# Editing a nanobody against a WYL domain-containing protein

The target is a WYL domain-containing protein from Bacteroidota.

Target sequence: MIALLTDAIQSQLLIEFEYDGGLRVVEPHCHGTSSKGNHVLRAYQVDGYSSTGKMGWKLYDVSKITSITVQEEKFLTLRPDYSRGDKGMVSIYHEL

Starting nanobody: EVQLVESGGGLVQAGGSLRLSCVASGINIERYAHAWYRQPPGNERDWVATINRYGTNYADSVKGRFTVSRDNAKNTLYLQMNSLEPEDTATYYCWDARHDIWGQGTLVTVSS

Computed backbone of the complex, before any changes:
């Protein structure tokens, strides 16, 4: 999982996965370890299920991700409000 | 160039209906999530409705009155607004999640 997410982030590829009630399509920007020791992914959701109905920035618990597919489609630019050094992570495996 | 253009706004009496349109160019409206937001006079932009691959979602304040849809042949996103209330007065914007692109907005005024 760490190598898969690192590659998707580094290559700026969209990913699709099952998470809490449905499929998500996201732009992965950063992954690392939270203060609770969980592997977490910071990604911008562009399609799929959302409990609030809103797209945008999400922080996913990687242990709850299933059926992950790395797509061939790239996201060419980073989201303008993205910042390195994600405050939700105490350690970062890879970031854009 | 990705572009979104809203239309269909205007003045309407409380209890009335309007249908807003958002014509997309440079993208396929069927792909990825699209949404309606609104900005009441002197207030922040609020989420109204989203359409995505799973279907539609609505803010609590508009559930049962508003319907979001898209017509792939016309590359157009719609917002059907029924049972309009003065509190629905706002500039309405469509949004493309994939490219973070907004339209210029269309004004809806609901008189009591």
């Amino acid at each position: 999982m760490i190598a898969l997410l690192t590659d998707a982030i580094q290559s700026q590829l969209l990913i699709e996965f099952e998470y809490d009630g449905g499929l998500r399509v996201v732009e992965p920007h950063c992954h690392g370890t939270s203060s609770k020791g969980n592997h977490v992914l910071r990604a911008y959701q562009v399609d799929g299920y959302s409990s609030t109905g809103k797209m945008g920035w999400k922080l996913y618990d990687v242990s709850k991700i299933t059926s992950i597919t790395v797509q061939e489609e790239k996201f060419l630019t980073l989201r303008p409000d993205y910042s390195r050094g994600d405050k939700g992570m105490v350690s970062i495996y890879h970031e854009l | 160039e990705v572009q979104l253009v809203e239309s269909g706004g205007g003045l309407v009496q409380a209890g009335g209906s309007l249908r807003l349109s958002c014509v997309a160019s440079g993208i396929n409206i069927e792909r990825y999530a699209h949404a309606w937001y609104r900005q009441p006079p002197g207030n922040e932009r609020d989420w109204v409705a989203t359409i995505n691959r799973y279907g539609t979602n609505y803010a609590d304040s508009v559930k049962g009155r508003f319907t979001v849809s898209r017509d792939n042949a016309k590359n157009t996103l719609y917002l059907q607004m029924n049972s309009l209330e003065p509190e629905d007065t706002a500039t309405y914007y469509c949004w493309d999640a994939r490219h973070d692109i907004w339209g210029q907005g269309t004004l809806v005024t609901v008189s009591s």

Every structure here is modeled and every verdict on binding is a prediction from a score of that model's interface, not a measurement.

## Candidate 1: Y54Q

Y54Q, in the binder's CDR2, is superior to the starting design by the score. The tyrosine lies against target G22, L23 and Y49. Glutamine keeps the last two and trades G22 for G48, which binder N52 now also rests against. A slimmer side chain may let CDR2 settle closer to this target loop. The candidate becomes the current lead.

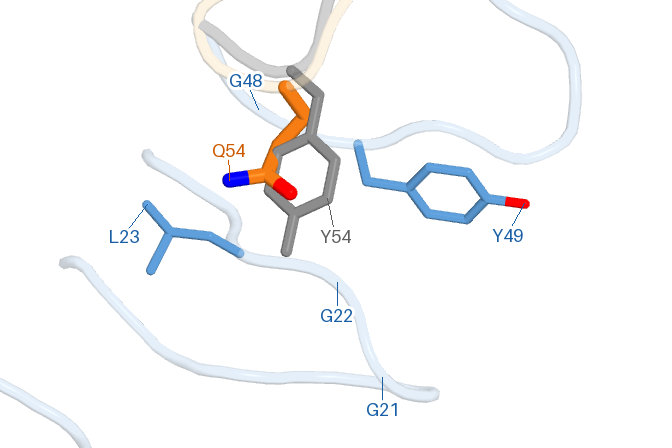
Y54Q beside target G22, L23, G48 and Y49, with the old side chain in gray, the new one in orange and target residues in blue. In every panel, a dashed line is a polar contact in that particular model; the text counts only contacts that most of the models share.

## Candidate 2: A97V

The CDR3 edit A97V is superior to the current lead by the score. Like alanine, valine touches target V46 and M55 and hydrogen-bonds through its backbone to target R79. Its two extra methyl groups probably fill this nonpolar spot more fully, although binder W95 loses contact with M55. A97V is carried forward with Y54Q.

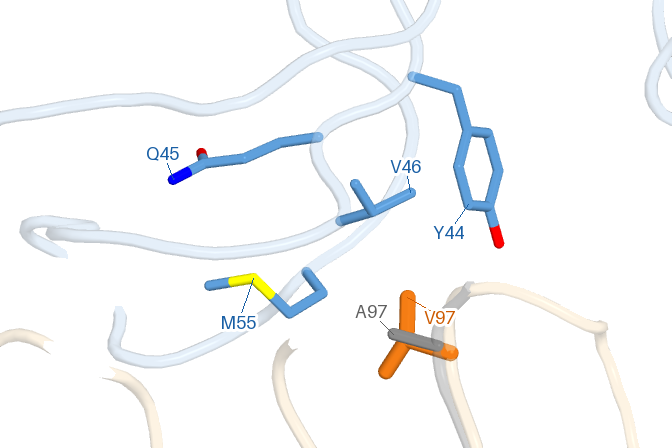
A97V with target Y44, Q45, V46 and M55.

## Candidate 3: Y32D/D100I

Pairing Y32D in CDR1 with D100I in CDR3 gives a candidate that is far inferior by the score. In the lead, binder Y32 spreads across target L14, V25, V46, D47 and E73, with a hydrogen bond to E73 and another from its backbone to D47. Binder D100 only grazes target R79 and P80.

The variant cannot be placed reliably on the target, so its contacts are unknown. Swapping a ring for a negative charge near two acidic target residues is a plausible cause, but the edits are not tested separately. Both are dropped.

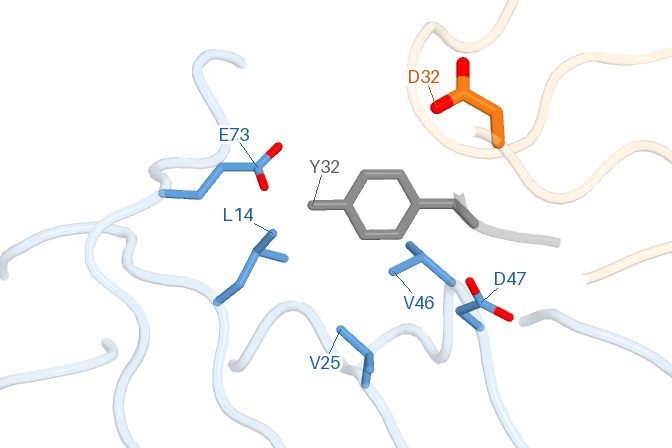
Y32D with target L14, V25, V46, D47 and E73.

## Candidate 4: R53H

By the score, R53H in CDR2 is inferior. Arginine forms a salt bridge with target E16 and leans on L23 and D47. Histidine retains the L23 contact and the backbone hydrogen bond to D47, and adds another bond to D47, but the salt bridge is gone. Being shorter and mostly uncharged, it probably cannot replace that pairing. The lead keeps R53.

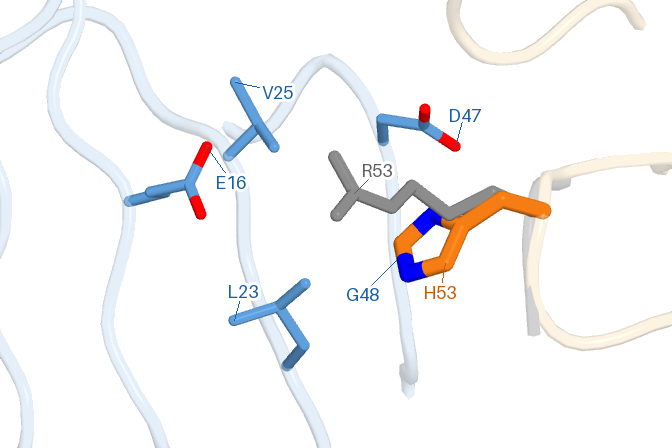
R53H near target E16, L23 and D47.

## Candidate 5: Q54V/R98F

Q54V in CDR2 and R98F in CDR3 are together superior by the score. Binder R98 makes salt bridges with target E27 and E73 and a hydrogen bond to the backbone of K74. Phenylalanine gives these up, but keeps the contacts with target L14, V46 and F75 and the backbone bond to R79, and also lies against E73. Binder V54 stays on target G48 and Y49 while letting go of L23.

An aromatic ring may suit the nonpolar patch around position 98 because it has no charge to strip of water. Still, the gain belongs to the pair, and both edits join the current lead.

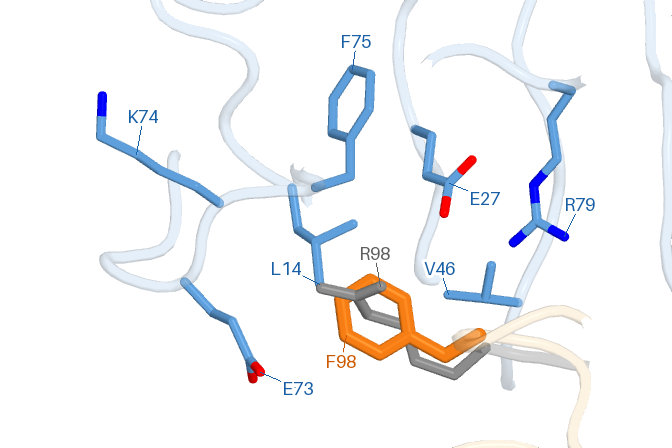
R98F among target L14, E27, V46, E73, F75 and R79.

## Candidate 6: V97Q

With V97Q in CDR3, the design is far inferior by the score. Glutamine keeps target M55, reaches Y44 and hydrogen-bonds to the backbone of Q45, but loses valine's contact with V46. The new bond apparently does not repay putting a longer, polar side chain in a nonpolar spot. V97 stays.

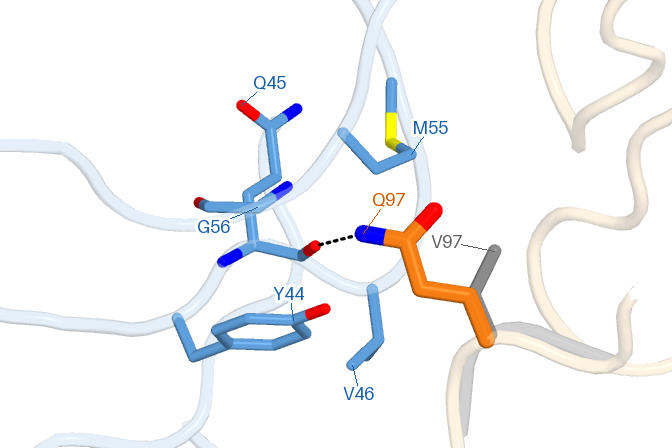
V97Q beside target Y44, Q45, V46 and M55.

## Candidate 7: N52Y/F98R

N52Y in CDR2, combined with the CDR3 reversion F98R, is inferior by the score. Arginine recovers its salt bridges with target E27 and E73 but lacks the ring's contact with L14. Tyrosine touches target G48 and Y49 without asparagine's hydrogen bond to the G48 backbone.

Neighboring contacts shift too: binder N57 gains a bond to the backbone of target S50, while binder Y32 loses its backbone bond to target D47. Either edit could be responsible, and neither is kept.

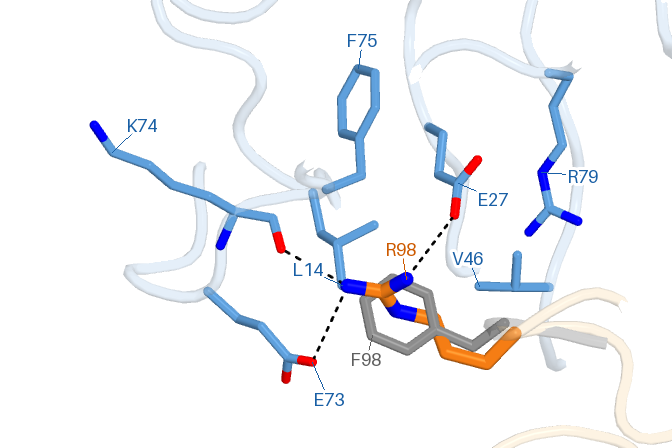
F98R with target L14, E27, V46, E73 and F75.

## Candidate 8: Y32R

The CDR1 edit Y32R is about level with the current lead by the score. Arginine leaves the nonpolar target residues L14, V25 and V46, yet keeps the backbone bond to D47 and forms a salt bridge with E73 and a hydrogen bond to Q71. These polar gains may offset the lost packing. The lead retains Y32.

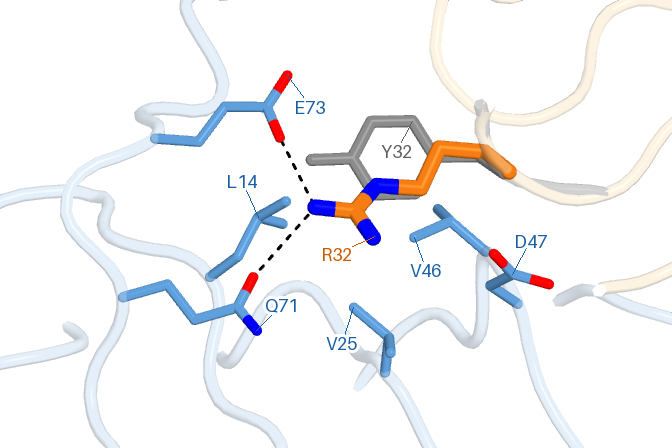
Y32R near target L14, V25, V46, D47, Q71 and E73.

## Candidate 9: F98K

F98K in CDR3 is inferior by the score. Lysine still reaches target L14 and V46, but the ring's contacts with E73 and F75 vanish, and binder Y32 slips off target V25. No salt bridge appears, so lysine seems to cover less of the patch while earning little from its charge. F98 remains.

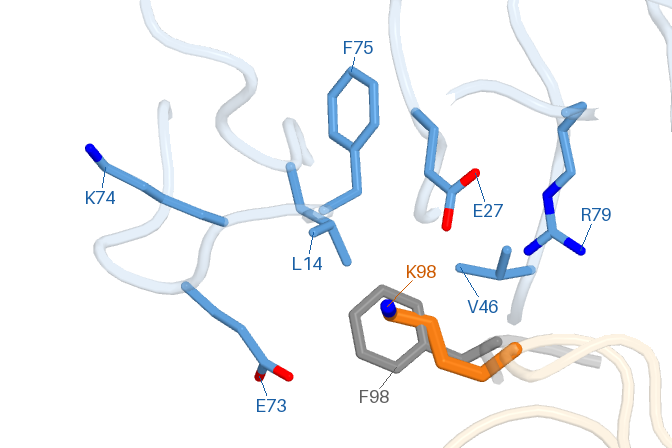
F98K among target L14, E27, V46, E73 and F75.

## Candidate 10: Y32V

By the score, Y32V in CDR1 is far inferior. Valine holds none of tyrosine's contacts steadily, and the loss spreads along the loop. Binder R31 loses its salt bridge with target E73, while binder A33 loses its backbone-to-backbone hydrogen bond with target V46 and its contact with M55, touching D47 instead. This suggests that residue 32 helps position its neighbors. The edit is discarded.

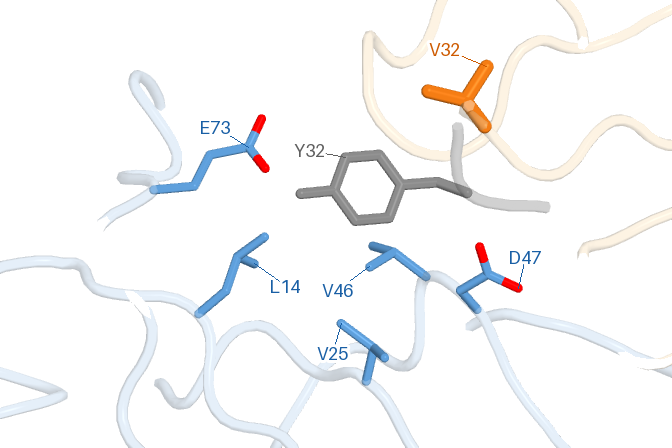
Y32V beside target L14, V25, V46, D47 and E73.

## Candidate 11: F98E

The candidate carrying F98E in CDR3 is far inferior by the score. All of the ring's packing disappears, leaving only the backbone bond to target R79. Binder Y32 also loses its contact with target V25 and its backbone bond to D47. Repulsion from target E27 and E73 could explain why glutamate costs more than lysine here. The lead is unchanged.

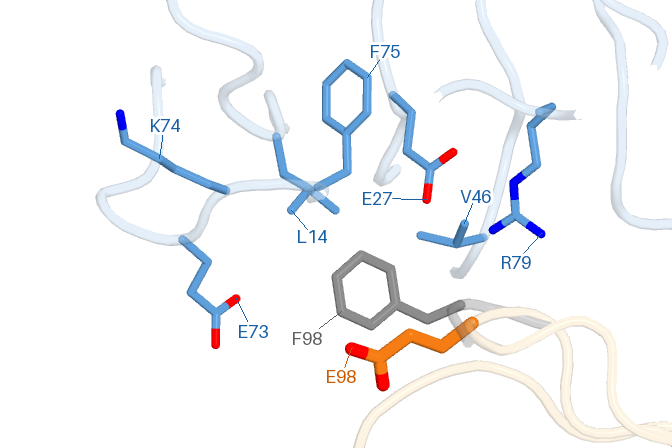
F98E with target L14, E27, V46, E73, F75 and R79.

## Candidate 12: N52R

N52R in CDR2 is far inferior by the score. Asparagine sits against target G48 and hydrogen-bonds to its backbone. The variant yields no trustworthy bound arrangement, so there are no new contacts to read. A long, charged side chain may simply not fit so close to the target's main chain. N52 is retained.

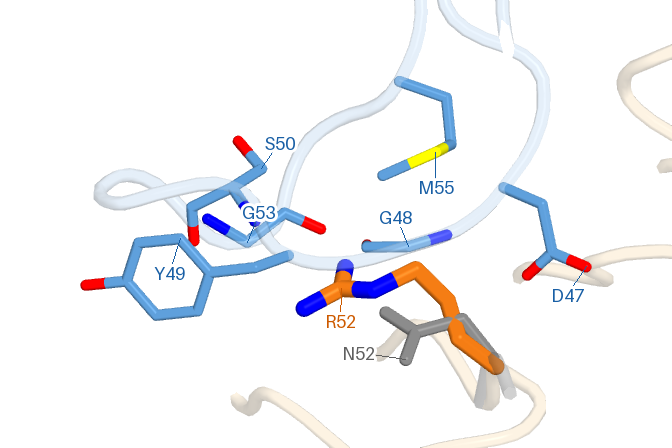
N52R, laid onto the earlier design's pose, near target G48, Y49, S50 and G53.

## Candidate 13: Y32L

The score puts Y32L, in CDR1, roughly on a par with the current lead. Leucine touches only target V46 and D47 and makes neither of tyrosine's hydrogen bonds. Unlike valine, however, it leaves the contacts of binder R31 and A33 intact, which may be why it is tolerated. The edit is not adopted.

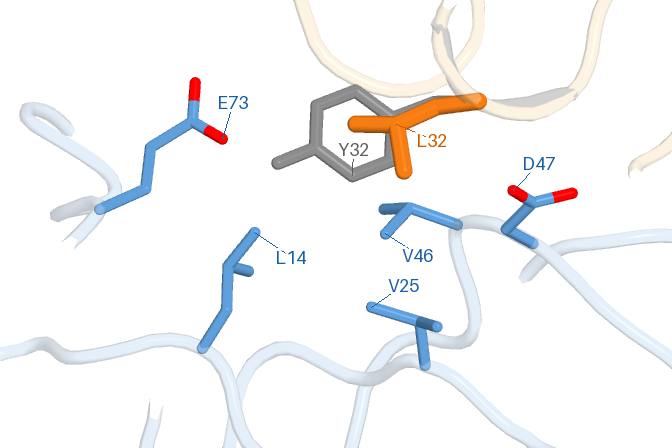
Y32L with target L14, V25, V46, D47 and E73.

## Candidate 14: Y32A/R53K

Together, Y32A in CDR1 and R53K in CDR2 are far inferior by the score. Alanine merely brushes target V46 and D47, whereas lysine preserves arginine's links to target E16, L23 and D47, including the salt bridge. The contacts point toward the missing ring, though this pair cannot isolate it. Neither edit goes forward.

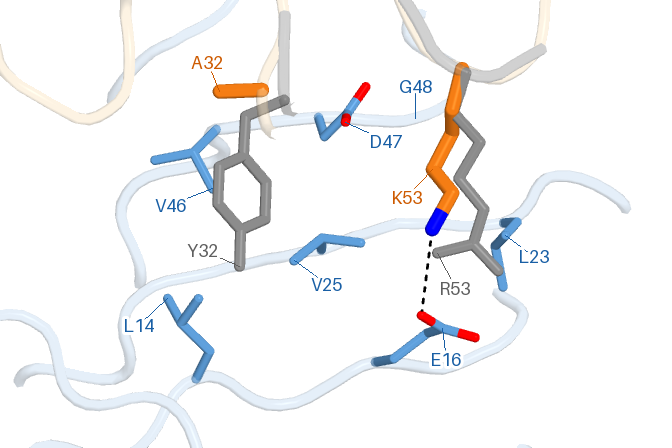
Y32A/R53K among target L14, E16, L23, V25, V46 and D47.

## Candidate 15: N57G

N57G in CDR2 leaves the score essentially unchanged. Asparagine rests against target G53, which glycine hardly reaches, and binder W95 picks up a contact with target Y44. The side chain at 57 appears to contribute little. The lead keeps N57.

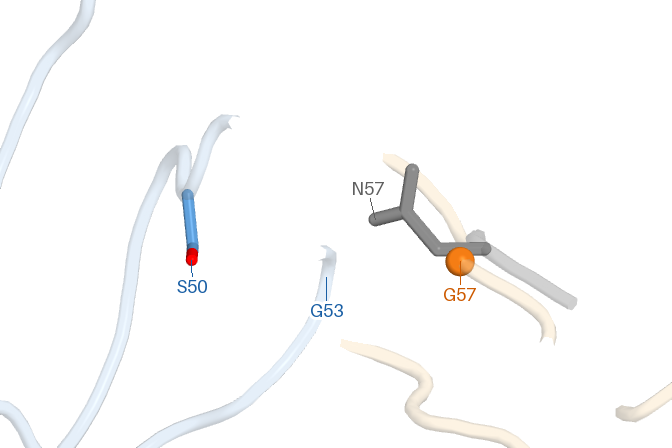
N57G beside target S50 and G53.

## Candidate 16: R31S

R31S in CDR1 is comparable to the current lead by the score. Arginine's salt bridge with target E73 is lost, and serine finds no lasting partner. That bridge may be worth little because water competes for both charges. The edit is set aside.

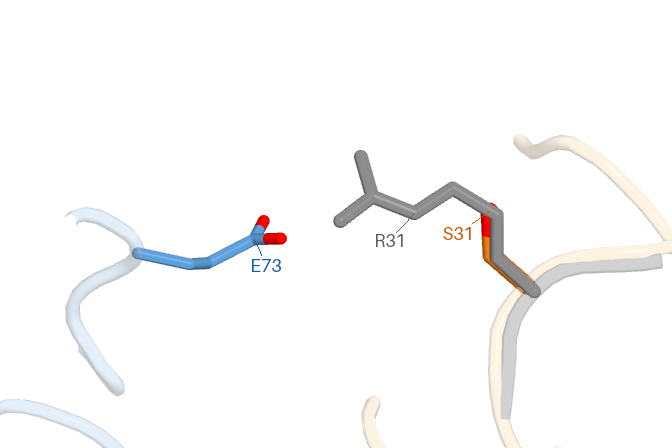
R31S near target E73.

## Candidate 17: Y32K

With Y32K in CDR1, the candidate is far inferior by the score. Lysine replaces all of tyrosine's contacts with a salt bridge to target E73. As with valine, binder R31 loses E73, and binder A33 loses its backbone pairing with target V46 and its contact with M55. Arginine carries the same charge without these losses, so the seating of the loop probably matters more than the salt bridge. Y32 stays.

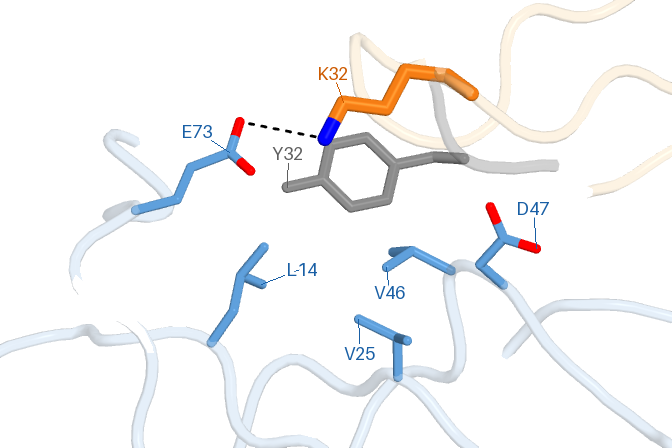
Y32K with target L14, V25, V46, D47 and E73.

## The final design: Y54V/A97V/R98F

The best design overall is candidate 5, which differs from the start by Y54V/A97V/R98F. It is far superior to the starting nanobody by the score, and its interface is predicted with confidence.

Final sequence: EVQLVESGGGLVQAGGSLRLSCVASGINIERYAHAWYRQPPGNERDWVATINRVGTNYADSVKGRFTVSRDNAKNTLYLQMNSLEPEDTATYYCWDVFHDIWGQGTLVTVSS

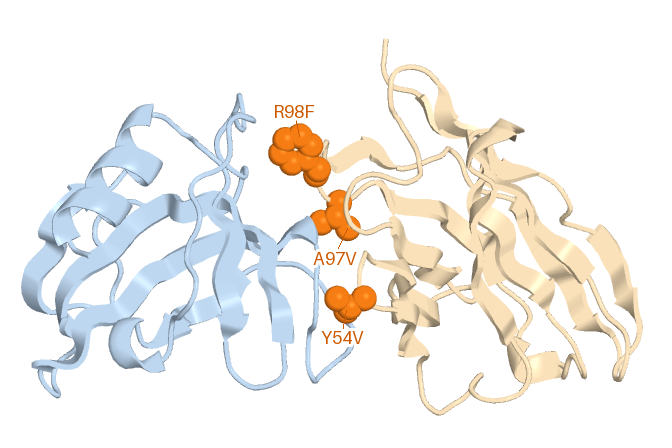
The whole final complex, with the target in pale blue, the binder in pale orange and side chains that differ from the start as orange spheres.

## What this target wants from a binder

The predictions favor nonpolar side chains in CDR3: a compact valine at 97 against target V46 and M55, and phenylalanine at 98 against target L14, V46 and F75. Phenylalanine outscores lysine and glutamate directly, while its advantage over arginine is seen only alongside other edits.

In CDR1, they favor a residue at 32 that preserves the backbone pairing of binder A33 with target V46, as tyrosine, leucine and arginine do. In CDR2, they favor asparagine at 52 bonded to the backbone of target G48, a positive charge at 53 that reaches target E16, and something smaller than tyrosine at 54. Binder W47 and T50 also meet the target loop around G53 but are untested, and the side chains at binder 31 and 57 each look dispensable.

The predictions argue against valine or lysine at binder position 32, arginine at 52, histidine at 53, glutamine at 97, and lysine or especially glutamate at 98. Alanine or aspartate at 32 and tyrosine at 52 are also suspect, though each appears only in a paired edit.